# Side-chain choices for a minibinder against an HPt domain

How do you cover a helical surface where methionine, isoleucine and aromatic side chains sit right beside charged ones? A binder has to bury the greasy groups while leaving the polar ones either a partner or access to water. That is the problem posed by this site on an HPt domain-containing protein from Alphaproteobacteria.

Target sequence: MEKLDITDPGLPVVDIEVFEKTRATMGAGFIKIITYFGEDGAKAVAEIEAAQREGNAARMVMPAHTMKSEARQFGAMTLGDLTERIEMGARRCVEHQEAPDELLVLVAGLKPLFRRTMEVLERETNPLVQRRGEIRSAAGNQSFGRI

The starting minibinder, 90 residues long: STPAEKAERRARRAAYEKASPGAQKALRSLLQPLFDAFKAKVRASGESPGVVEEKIDAFLVVFKWLERLLEDLGLDAEEAVEIFKKLINN

In silico complex, binder last:
């Protein structure tokens, strides 16, 4: 079935074997490349959301296509699959001269999945920094809000 | 490409040429044969045209990132070529 459930905690967001291969390939530039993906991905999500609100399927095609290709480089296959479905659906809507109403559910899931994907990529990129940050949070930053 | 995307690419290229014209030329001279060899390898794989296109797109993503690293961080051309070689030998 084609319905994507981004809330499933068992849903694999990143293929670790692909991720590690890309990290090894990129070497010292890898951390910066993750930053670029985060910046460009946020813009692409916003552009796709705006295109949905405008009813403009043509405007969805390139940002979805680009995010698909970038996500797959990191092993972020679930995000790659979602953006592929958005891309292909948008192309179909353009071809049939239809607004992208059929894509609403996919587009609504895009931002949450992108955010979850970035959380995973950032943790896998810097596991020692993430562990050190967790230790500092437990030891030095116990603020739970002031109530 | 949109007119805005074309303008952005032209601006990046002009900045490259102004800041590091020798490095830009060296990068292109080193990467073009590697890219050509990679495309030939993928096209000879017997895989479907869709799979071939996806692999070429993945390669172009890396090239875009290397270009941006060169602009933003002054990554030298030899570092970019080394990353590229690792990618095509995966």

All structures and effects here come from a structure prediction model rather than measurement, so real binding may differ. Each trial makes one substitution in the binder and is judged against the running best, initially the starting design.

## Trial 1: Arg68 to Trp

Arg68, on binder helix 3, lies against the target's Tyr36 and forms salt bridges with its Glu39 and Asp40. In the presence of Trp68, predicted binding appears diminished. The variant cannot be placed reliably on the target, so its contacts are unknown. A neutral indole cannot replace the charge pairing, which probably explains the loss.

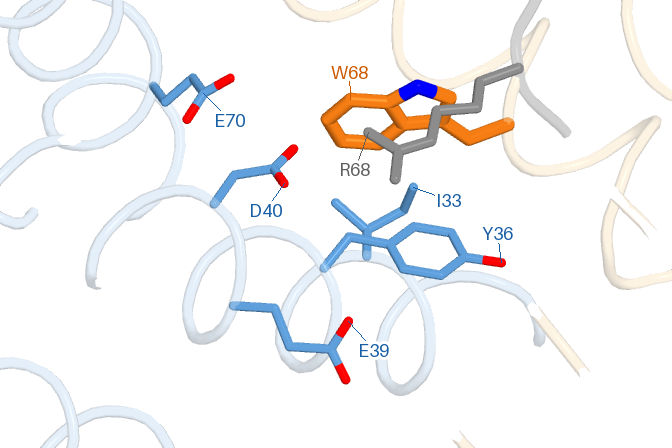
Arg68 to Trp, with the old side chain gray, the new one orange, and target residues Ile33, Tyr36, Glu39, Asp40 and Glu70 blue. Dashes in these pictures mark polar contacts in a single prediction; the text goes by what most predictions agree on, which may be fewer bonds.

## Trial 2: Val61 to Gln

Val61, also on helix 3, nestles against the target's Ser69, Glu70 and Gln73. Compared with the running best, the binder carrying Gln61 shows a loss of predicted affinity. No dependable binding geometry emerges. Although those neighbours are polar, their carbon atoms may suit a compact valine better than a long, flexible amide.

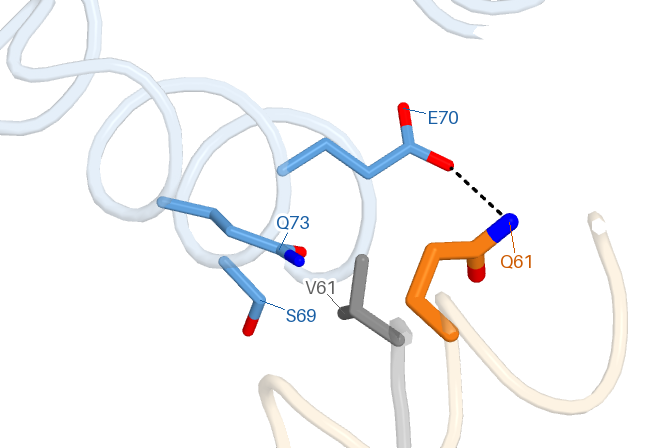
Val61 to Gln, beside target Ser69, Glu70 and Gln73.

## Trial 3: Ala58 to Thr

Ala58 on helix 3 only grazes the target's Gln73. The Thr58 variant is expected to bind on par with the running best. Threonine makes the same glancing contact, while binder Val62 loses its packing against target Met26. The added hydroxyl and methyl seem to find little to do, and alanine stays.

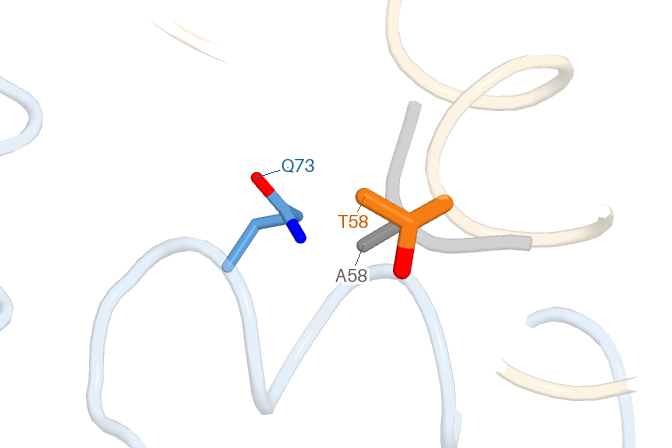
Ala58 to Thr, with target Gln73.

## Trial 4: Asp72 to Val

Asp72, at the end of helix 3, hydrogen-bonds to the target's Tyr36. With Val72 in place, modelled binding is weaker than for the running best. The arrangement of the complex is uncertain, but valine's side chain cannot accept a hydrogen bond from the tyrosine hydroxyl, a plausible cost.

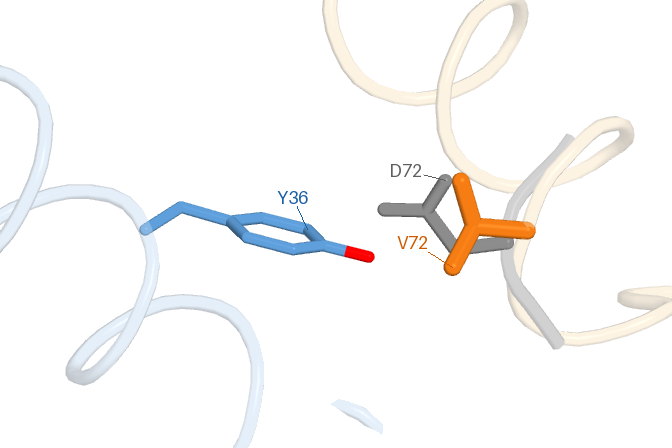
Asp72 to Val near target Tyr36, with the variant laid onto the earlier design's pose.

## Trial 5: Val61 to His

Histidine now replaces the valine that contacts target Ser69, Glu70 and Gln73. When His61 is introduced, the complex is predicted to be weaker. There is no trustworthy structure to inspect. Histidine and glutamine are both larger and more polar than valine, so size, polarity or both could be responsible.

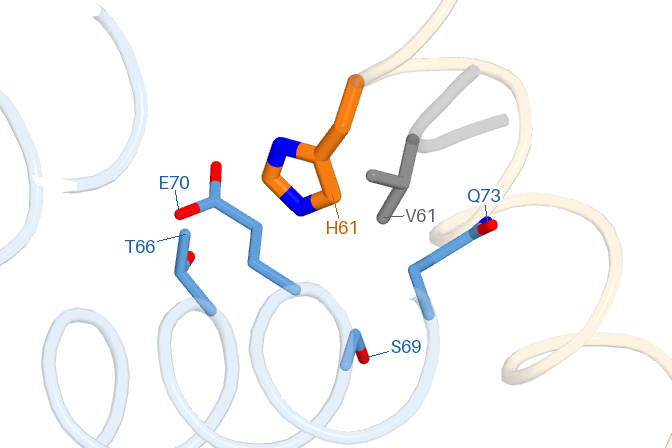
Val61 to His, among target Thr66, Ser69, Glu70 and Gln73.

## Trial 6: Leu69 to Ile

Leu69 on helix 3 rests against the target's Lys32, Ile33 and Tyr36. The sequence containing Ile69 is computed to bind about as tightly as the running best. Isoleucine keeps Lys32 and Tyr36 but trades Ile33 for Gly29. Elsewhere, binder Val62 leaves target Met26, and binder Glu54 is no longer near the like-charged target Glu84. Similar hydrophobic bulk apparently does a similar job, and leucine is retained.

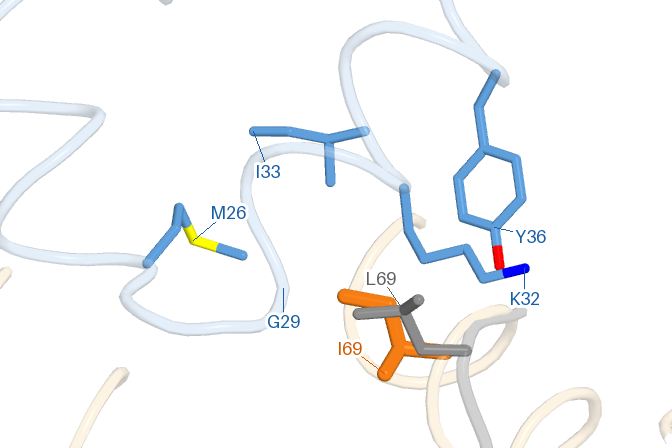
Leu69 to Ile, with target Met26, Gly29, Lys32, Ile33 and Tyr36.

## Trial 7: Trp65 to Arg

Trp65 extends from helix 3 across the target's Ile33, Glu70, Gln73 and Phe74. In the presence of Arg65, predicted binding appears greatly diminished. The model finds no convincing way to seat this binder. Arginine could in principle pair with Glu70, but it probably cannot replace a broad ring against nonpolar Ile33 and Phe74, where burying a charge would be costly.

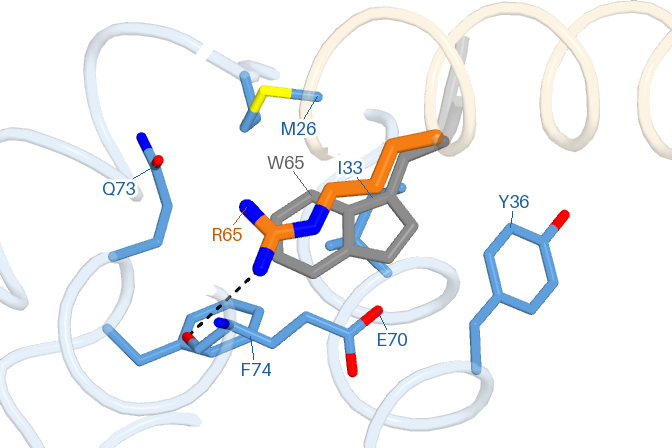
Trp65 to Arg, surrounded by target Met26, Ile33, Tyr36, Glu70, Gln73 and Phe74.

## Trial 8: Leu69 to Gln

This substitution puts an amide where leucine meets target Lys32, Ile33 and Tyr36. Compared with the running best, the binder carrying Gln69 shows a large loss of computed affinity. Its placement is too uncertain to assign contacts. Since isoleucine is tolerated here, nonpolar character seems to matter more than exact branching.

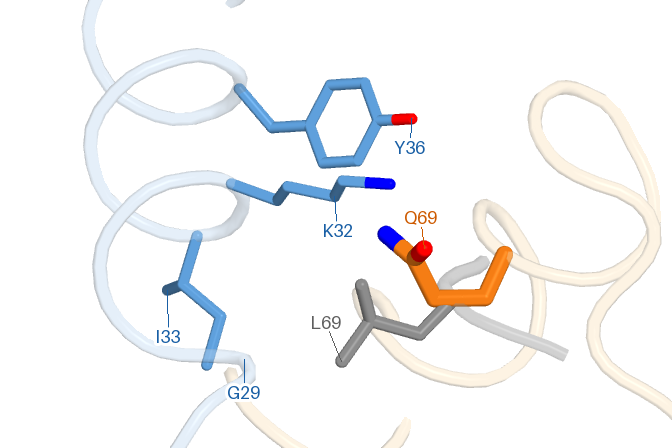
Leu69 to Gln, with target Gly29, Lys32, Ile33 and Tyr36.

## Trial 9: Leu87 to Ala

Leu87, on helix 4, leans on the target's Thr25. The Ala87 variant is expected to bind far more strongly than the running best, and it is carried forward.

Alanine hardly reaches Thr25, but binder Lys86 gains a hydrogen bond to the backbone of target Ala24, while binder Val62 loses contact with target Met26. In this particular sequence, the smaller side chain may let helix 4 settle differently, though these modest changes do not fully explain so large a gain.

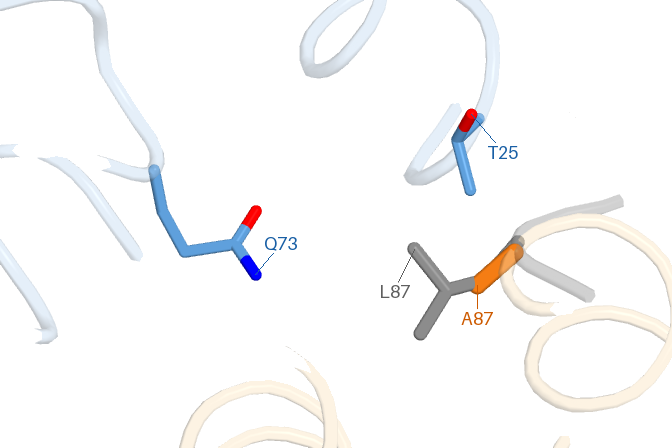
Leu87 to Ala, with target Thr25 and Gln73.

## Trial 10: Leu66 to Trp

Leu66 on helix 3 just brushes the target's Met26. With Trp66 in place, predicted binding is far weaker than for the running best. No reliable complex is obtained. Leucine may mainly support the binder's own packing, and a bulky indole could disturb that or crowd the interface.

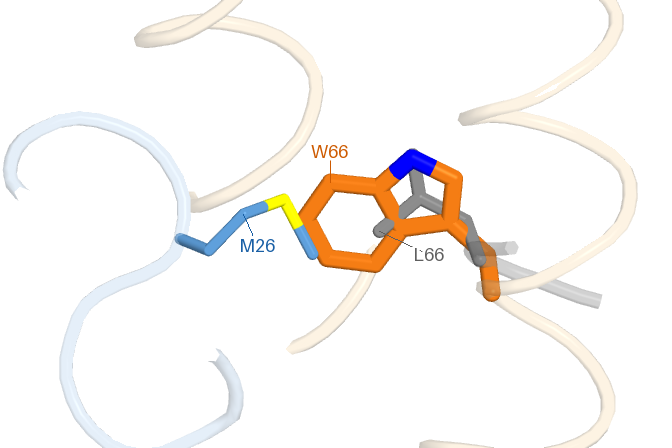
Leu66 to Trp, near target Met26.

## Trial 11: Ala37 to Lys

Ala37 sits on binder helix 2 and has no consistent contact with the target. When Lys37 is introduced, the modelled complex is essentially no different in strength. Lysine finds no partner on the target either, presumably because it lies too far away. The substitution is not kept.

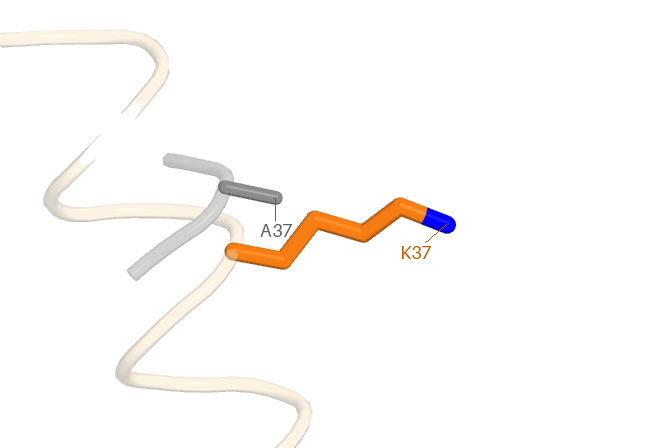
Ala37 to Lys, with no target residue close enough to draw.

## Trial 12: Arg68 to Tyr

In the running best, Arg68 lies against target Tyr36, hydrogen-bonds to it through the binder backbone, and forms a salt bridge with target Asp40. The sequence containing Tyr68 is predicted to bind more loosely.

Tyrosine still contacts Tyr36 and hydrogen-bonds to Asp40, but the salt bridge is gone, and binder Lys86 loses its contacts with target Ala24 and Thr25. Both aromatic replacements fall short, which suggests that positive charge matters beside this acidic patch.

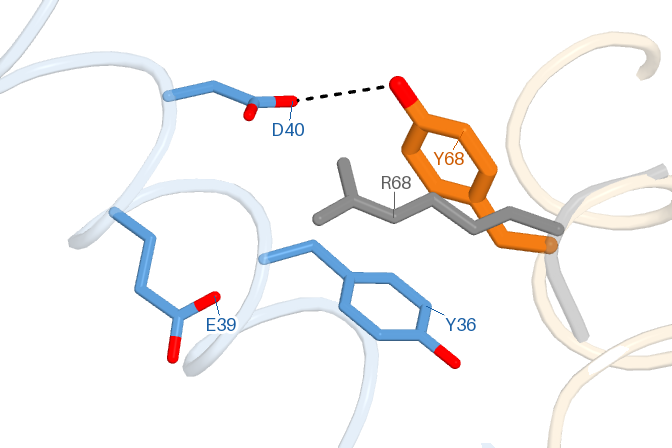
Arg68 to Tyr, with target Tyr36, Glu39 and Asp40.

## Trial 13: Tyr16 to Gly

Tyr16 lies in a binder loop and makes no lasting contact with the target. In the presence of Gly16, predicted binding appears enhanced, and this variant becomes the running best. Glycine does not engage the target either, so the contacts offer no explanation. An indirect effect on the loop's conformation is possible.

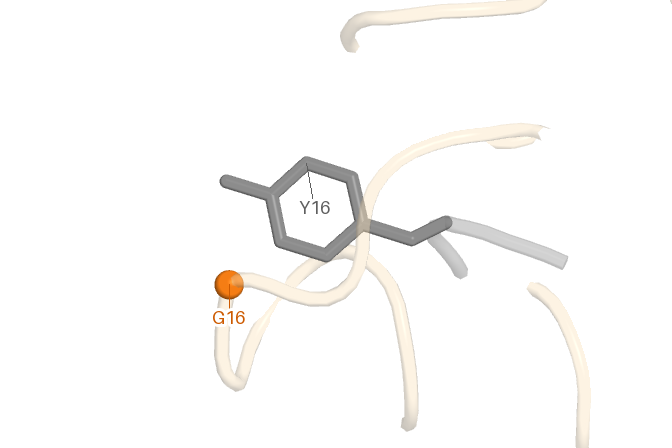
Tyr16 to Gly, with the old binder laid onto the new pose and no target residue near enough to draw.

## Trial 14: Gly74 to Ile

Gly74, in the loop between binder helices 3 and 4, has no regular partner on the target. Compared with the running best, the binder carrying Ile74 shows a gain in predicted affinity, so the substitution is kept.

Isoleucine reaches target Lys32, and binder Trp65 regains contact with target Glu70, although binder Glu54 loses its salt bridge to target Arg72. The likely benefit is nonpolar packing, since lysine offers a long hydrocarbon stem beneath its charged tip.

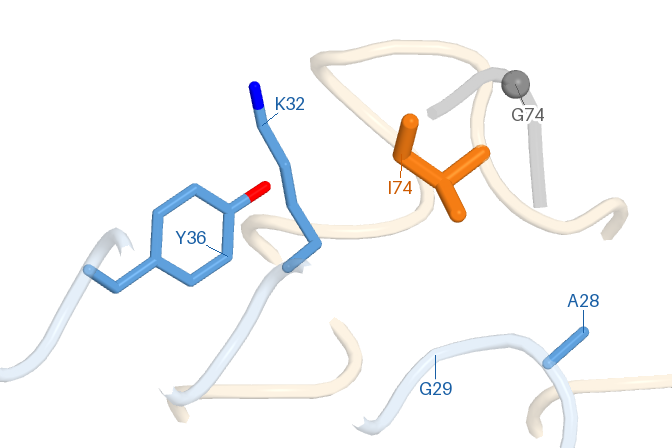
Gly74 to Ile near target Ala28, Gly29, Lys32 and Tyr36, with the old binder laid onto the new pose.

## Trial 15: Ile83 to Ser

Ile83 on helix 4 covers the target's Thr25 and Met26. The Ser83 variant is expected to bind far more weakly than the running best.

Serine makes no persistent target contact, and the binder shifts. Its Trp65 picks up target Tyr36 and Phe37, but its Ala58 and Arg68 lose their backbone hydrogen bonds to target Gln73 and Tyr36, respectively. Binder Glu54 also moves away from target Glu84. Isoleucine probably acts as a hydrophobic anchor that keeps the interface aligned.

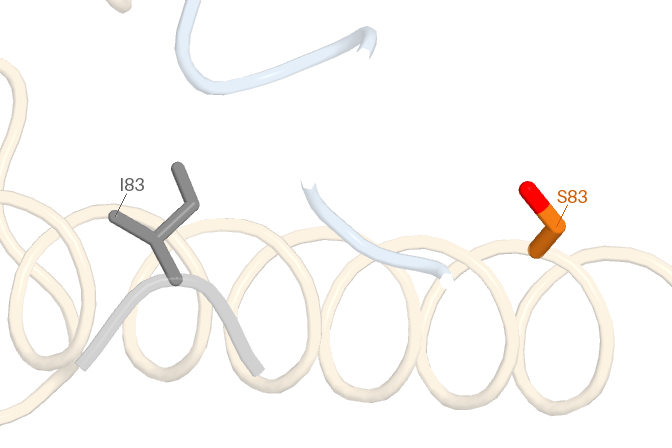
Ile83 to Ser, with the old binder laid onto the new pose and no target residue within drawing range.

## Trial 16: Ala87 to Leu

This substitution restores leucine on helix 4, where Ala87 only skims target Thr25. With Leu87 in place, computed binding is about the same as for the running best, so alanine stays.

Leucine once more rests against Thr25. Its earlier disadvantage seems to depend on the surrounding sequence, which now includes Gly16 and Ile74, although the contacts do not show why.

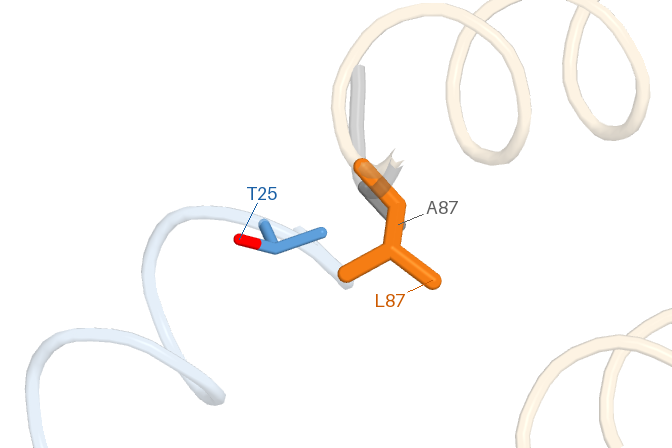
Ala87 to Leu, beside target Thr25.

## The overall best design

The best design carries Leu87 to Ala, Tyr16 to Gly and Gly74 to Ile. It is predicted to bind far better than the start, and its interface is modelled with confidence.

Final sequence: STPAEKAERRARRAAGEKASPGAQKALRSLLQPLFDAFKAKVRASGESPGVVEEKIDAFLVVFKWLERLLEDLILDAEEAVEIFKKAINN

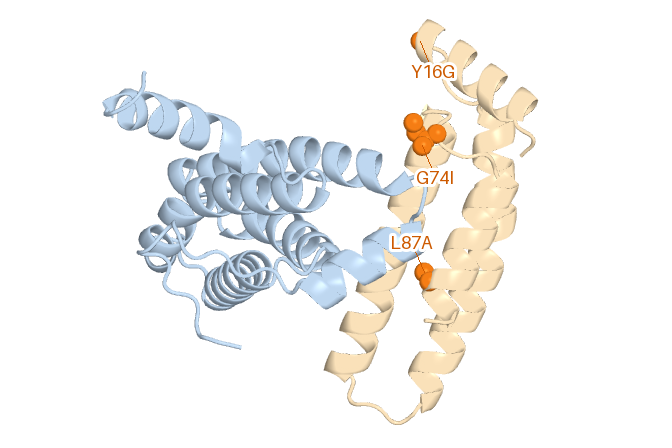
The whole final complex, with the target pale blue, the binder pale orange, and side chains that differ from the start as orange spheres.

## What this target wants from a binder

The predictions favor a nonpolar stripe along binder helix 3. Compact Val61 fits against target Ser69, Glu70 and Gln73, and the broad ring of Trp65 spans target Met26, Ile33, Glu70, Gln73 and Phe74. Leucine or isoleucine at position 69 meets target Lys32 and Tyr36. Binder Ile74 extends this surface over Lys32, while binder Ile83 covers target Thr25 and Met26.

Around that stripe, they favor matched polar groups: a positive Arg68 facing target Glu39 and Asp40, and a hydrogen-bond acceptor, Asp72, for target Tyr36. Binder positions 37 and 58 tolerate the substitutions tried. Glycine is preferred to tyrosine at 16 for unclear reasons, and alanine matches or beats leucine at 87, depending on context.

The changes to avoid, according to the predictions, are polar or charged replacements at binder positions 65, 69 and 83, larger polar side chains at 61, tryptophan at 66, and giving up the charge at 68 or the hydrogen bond at 72.